The target was an LLM class flavin-dependent oxidoreductase from Acidimicrobiales.

Target sequence: MDALSSAPSRIARGYGAQQRRSCRPPPGAPPGSKRLQCPSVGPMKIRIGFGLGTRSFTNDHATFDPFVDALEDNGFDSLWMSERLGGECPDPIVGLAYAAGRTKRMKFGMSVLVLPGRNLAVLAKELASLDRLSDGRLLPAFGLGVADVHEQAAFGVERRERAKMFNEALPLLKRFWEDEPVTHHGDWYHYDEVSLLPKPAQKPMDIWLGGAAEVELRRCGRFGDGWLPSFCTPDIAAAGWKIVNEAADEHERWIDPEHFGVLIPYTHGEISPGYKAILERRAPDADPGDIIPTGWDGLRDQIQRFIEVGASKFVPVLVGEPDDWFAELEGVANAVLPLQN

Starting minibinder sequence: FDLSDEEFSDEEIEEILAEMMSLGDDFYQALYEELSSMGYSPQKILSIFAAFLEAEKEVEKFKKGKKSKDERSEEESEELEMSFDQLLYLLF

All structures and outcomes here came from computation, and none was measured by experiment.

The first round swapped binder Glu6 to Asn, at a loop position with no stable hold on the target. The swap was predicted to be roughly neutral for binding. Asn6 only grazed target His150, probably too lightly to matter. The starting design remained the parent sequence, the best so far and the basis for the next swap.

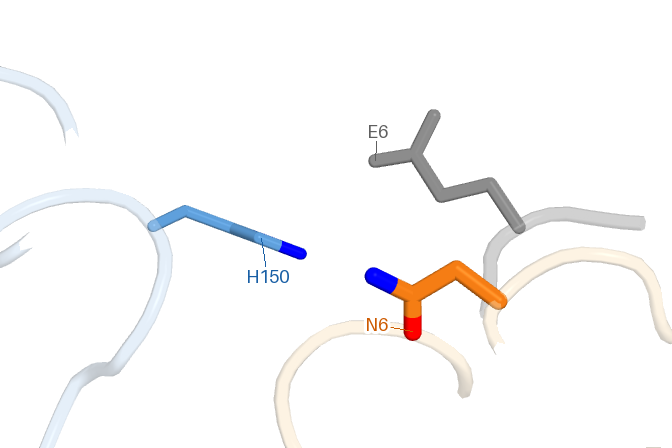
Binder Glu6 to Asn near target His150, with the old side chain gray, the new one orange and the target blue. Dashes in these pictures mark polar contacts in a single prediction; the text counts only contacts that most of the models share.

Round two changed Glu34 to Val in binder helix 2, where the glutamate hydrogen-bonded to target Ser272 and lay against Gly274. The modelled complex appeared less stable than that of the parent sequence, so Glu34 stayed. Valine met target Gly274, Tyr275 and Ile278, but the binder shifted, and despite new contacts elsewhere its Phe27 left target Ala277 and Ile278. The hydrogen bond, which valine's side chain cannot make, may have kept the helix in register.

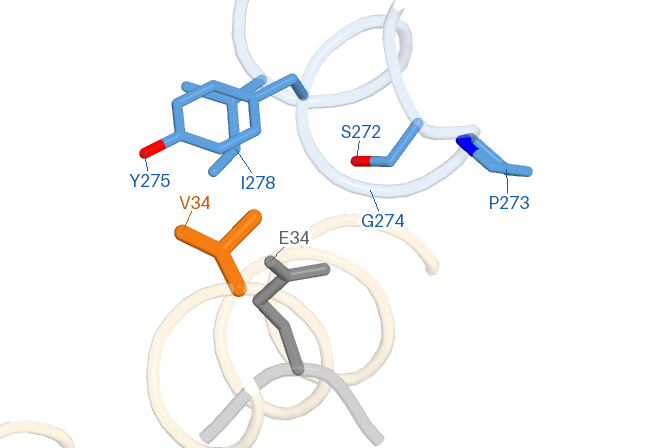
Binder Glu34 to Val beside target Ser272, Gly274, Tyr275 and Ile278.

Round three swapped Phe27 to Gln, also in binder helix 2, replacing a ring that rested on target Ala277, Ile278 and Arg281. Predicted binding was sharply down, and the swap was dropped. The variant could not be placed reliably on the target. A flexible polar amide was probably a poor substitute for a broad nonpolar face against this target helix.

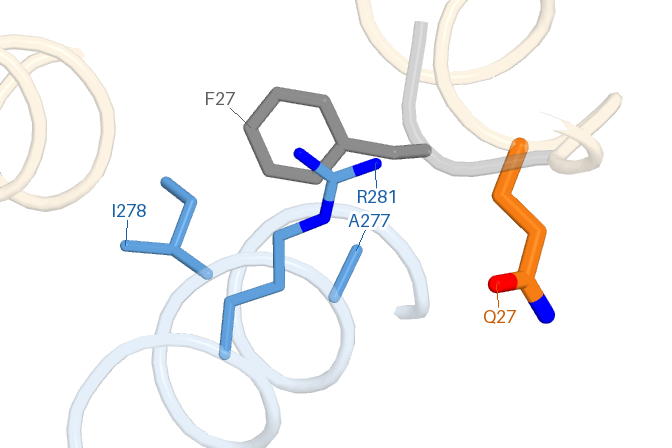
Binder Phe27 to Gln, laid onto the earlier pose, with target Ala277, Ile278 and Arg281.

Round four changed binder Phe27 to Glu, facing the same patch of target Ala277, Ile278 and Arg281. With this swap, computed binding fell steeply, and Phe27 was retained. No dependable bound arrangement emerged. Although a carboxylate could in principle pair with the arginine, covering alanine and isoleucine with a charge likely cost much more.

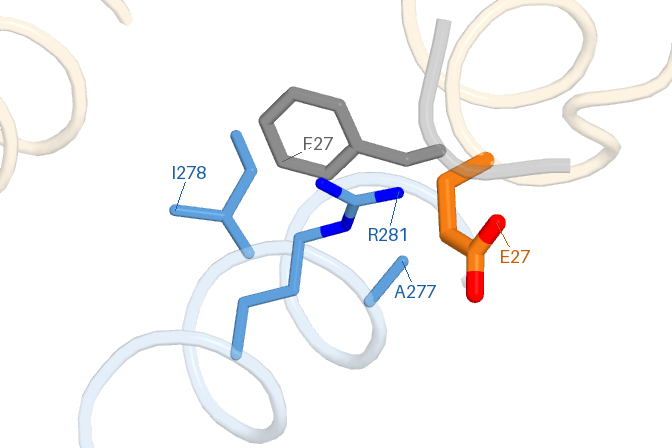
Binder Phe27 to Glu with target Ala277, Ile278 and Arg281.

Round five swapped Glu58 to Gln in binder helix 3, where the acid formed a salt bridge with target Arg160. Next to the parent sequence, the variant was predicted to bind about equally well, and it was not adopted. Gln58 still leaned on that arginine without the charge pairing, suggesting that this salt bridge added little.

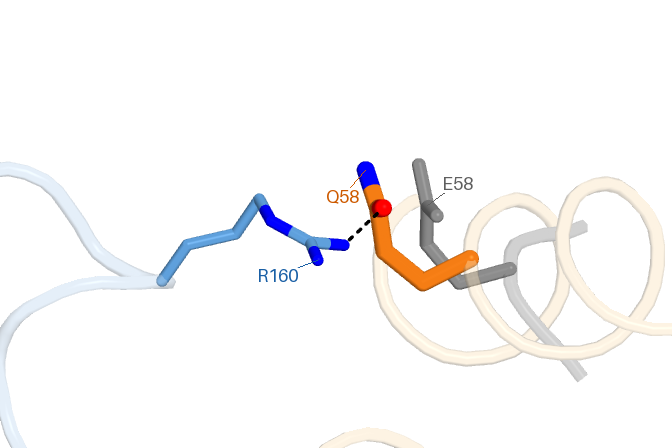
Binder Glu58 to Gln beside target Arg160.

Round six changed Leu88 to Asn in binder helix 4. The leucine nestled among target Phe231, Tyr275, Ile278 and Leu279. The swap greatly decreased predicted affinity and was discarded. The model gave no trustworthy placement. Asparagine is close to leucine in size, so the likely problem was an amide giving up water to enter a hydrophobic pocket.

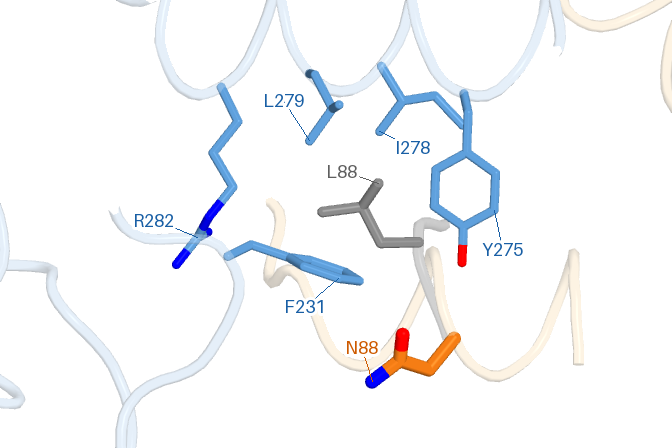
Binder Leu88 to Asn among target Phe231, Tyr275, Ile278 and Leu279.

Round seven swapped Glu6 to Asp in the binder loop, where the glutamate had no lasting target partner. This was an essentially neutral change for modelled binding, and the parent sequence stood. The shorter acid found no partner either, consistent with a position outside the interface.

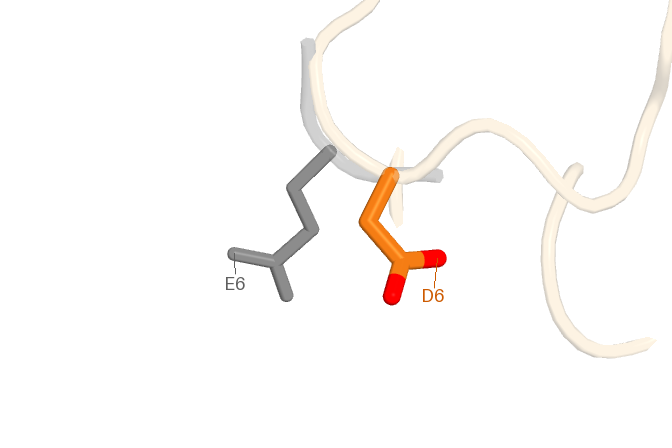
Binder Glu6 to Asp, with the old binder laid onto the new pose and no target residue close enough to draw.

Round eight changed binder Leu88 to Phe, in the pocket lined by target Phe231, Tyr275, Ile278 and Leu279. Carrying this swap, the computed complex appeared far less stable, and Leu88 was kept. No convincing binding geometry was found. Hydrophobicity alone was evidently insufficient, and the larger, rigid ring probably did not fit where the branched leucine did.

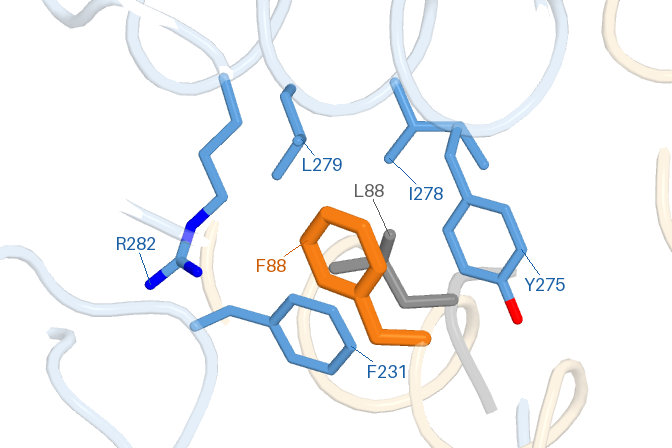
Binder Leu88 to Phe among target Phe231, Tyr275, Ile278 and Leu279.

Round nine swapped Glu78 to Trp in binder helix 4. The glutamate touched target Val215 and the like-charged Glu216 and made a salt bridge with Arg219. Predicted binding was about flat, so the parent sequence was unchanged. Trp78 lay against target Glu214 and Val215. Among other shifts, binder Lys44 gained a salt bridge to target Glu151, while binder Glu79 lost one to target Arg162. Removing an attraction and a repulsion together may have left the balance even.

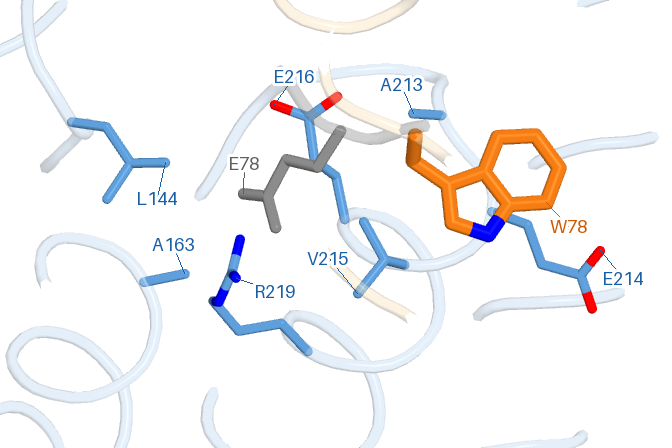
Binder Glu78 to Trp near target Glu214, Val215, Glu216 and Arg219.

Round ten changed binder Phe27 to Trp, where the phenyl ring covered target Ala277, Ile278 and Arg281. Modelled binding went down, and the swap was set aside. Trp27 kept target Ala277 and Arg281 but lost Ile278, which binder Leu31 picked up, and binder Glu58 lost its salt bridge. An aromatic ring did less harm than Gln or Glu, but the bulkier indole seemed to match this surface less well than phenylalanine.

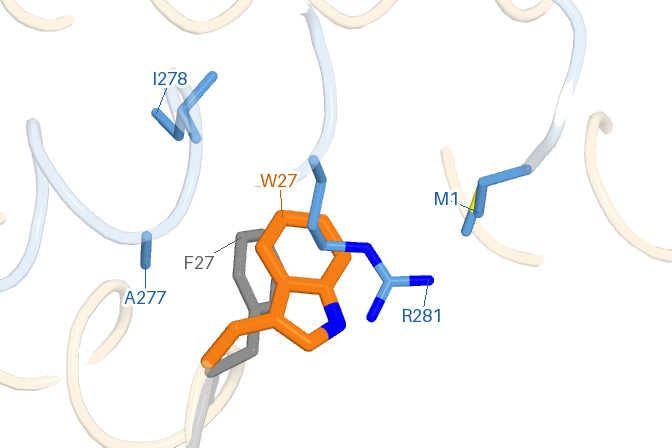
Binder Phe27 to Trp with target Ala277, Ile278 and Arg281.

Round eleven swapped Leu31 to Tyr in binder helix 2, where the leucine only brushed target Ile278. Compared with the parent sequence, the variant was expected to bind far worse, and it was rejected. With no reliable model of the complex, contacts could not explain the result. One possibility was that tyrosine lacked room between the binder's helices and the target.

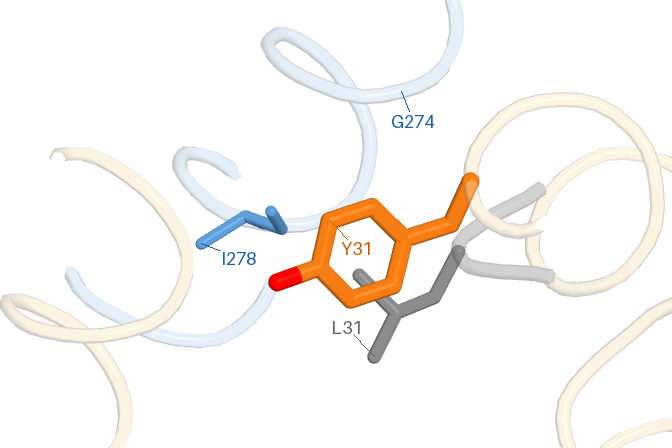
Binder Leu31 to Tyr near target Gly274 and Ile278.

Round twelve changed Leu87 to Met in binder helix 4, where the leucine sat against target Ile278. The swap increased predicted affinity, and this variant became the parent sequence. Met87 kept the same partner. Elsewhere, binder Leu31 settled onto target Ile278, binder Phe52 met target Arg281, and binder Glu34 traded its packing against target Gly274 for a hydrogen bond to that residue's backbone. Binder Asp85 no longer lay near the like-charged target Glu216, though binder Glu58 lost its salt bridge. Flexible, unbranched methionine may have let its neighbours seat more snugly.

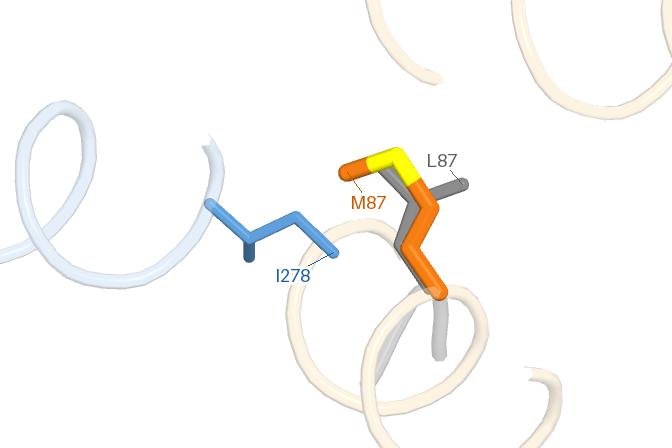
Binder Leu87 to Met beside target Ile278.

Round thirteen, with Met87 in place, swapped binder Glu7 to Asn at a loop position lacking any persistent target contact. The change was computed to be about neutral for binding and was not carried forward. Asn7 likewise engaged nothing steadily, which probably explained the indifference.

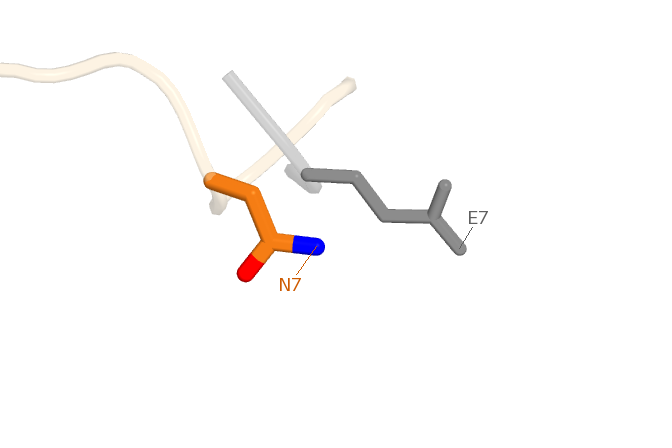
Binder Glu7 to Asn, with no target residue close enough to draw.

Round fourteen changed binder Glu34 to His. The glutamate now hydrogen-bonded to both target Ser272 and the backbone of Gly274. The modelled complex appeared much less stable than that of the parent sequence, so Glu34 stayed. His34 merely rested on target Gly274, which binder Leu91 no longer touched, and a new hydrogen bond from binder Tyr40 to target Arg84 did not compensate. As with valine, losing the carboxylate's hydrogen bonding at the start of the target helix was the likely cause.

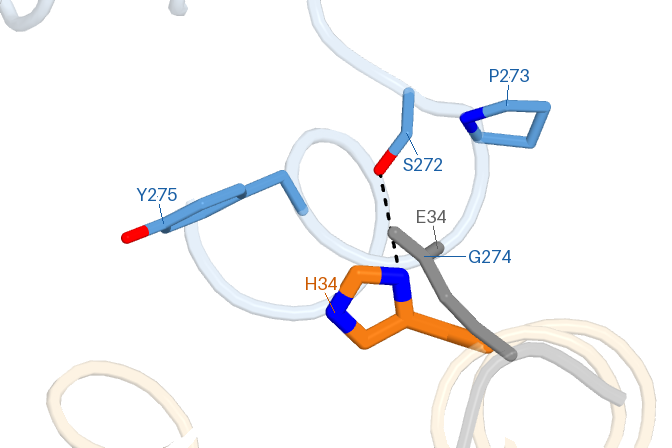
Binder Glu34 to His beside target Ser272, Pro273, Gly274 and Tyr275.

Round fifteen swapped Gln86 to Thr in binder helix 4. In the parent sequence, the glutamine hydrogen-bonded to the backbone of target Asp148. Predicted binding was up, and the swap was kept. Thr86 bonded to the backbone of target Ala147 instead, binder Ile48 came against target Asp148, and binder Phe92 gained a backbone hydrogen bond to target Tyr275. Salt bridges from binder Glu71 and Glu79 to target Lys164 and Arg159, respectively, were lost. The shorter polar side chain may have let this target loop approach more closely.

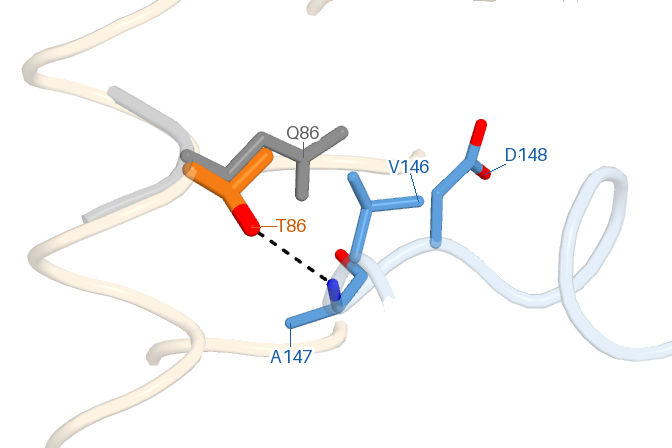
Binder Gln86 to Thr beside target Val146, Ala147 and Asp148.

The best design overall carried Leu87 to Met and Gln86 to Thr. Its interface was modelled with confidence, and it was predicted to bind far better than the starting design.

Final sequence: FDLSDEEFSDEEIEEILAEMMSLGDDFYQALYEELSSMGYSPQKILSIFAAFLEAEKEVEKFKKGKKSKDERSEEESEELEMSFDTMLYLLF

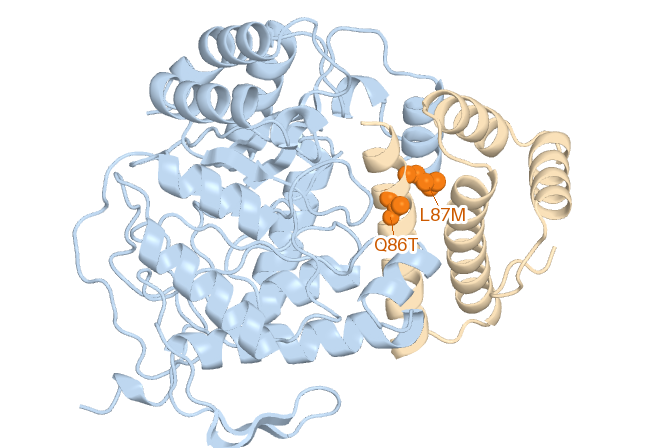
The whole final complex, with the target pale blue, the binder pale orange and the changed binder side chains, Met87 and Thr86, as orange spheres.

The predictions favored a closely fitted nonpolar surface around the target helix bearing Tyr275, Ile278 and Arg281. On the binder, that meant phenylalanine at 27, leucines at 31 and 88, and flexible methionine at 87. They also favored hydrogen bonds of suitable reach, from binder Glu34 to target Ser272 and Gly274, and from the short binder Thr86 to the backbone of target Ala147. Binder Phe84 and Phe92 made broad contacts too, but their importance went untested.

The swaps to avoid, by these predictions, were polar residues at binder positions 27 and 88, bulkier aromatics at 27, 31 and 88, and replacements that gave up the hydrogen bonds at 34. Binder loop positions 6 and 7 and the individual salt bridges at 58 and 78 made little difference in the swaps tried, so the models appeared to reward shape and hydrogen-bond geometry more than those charge pairs.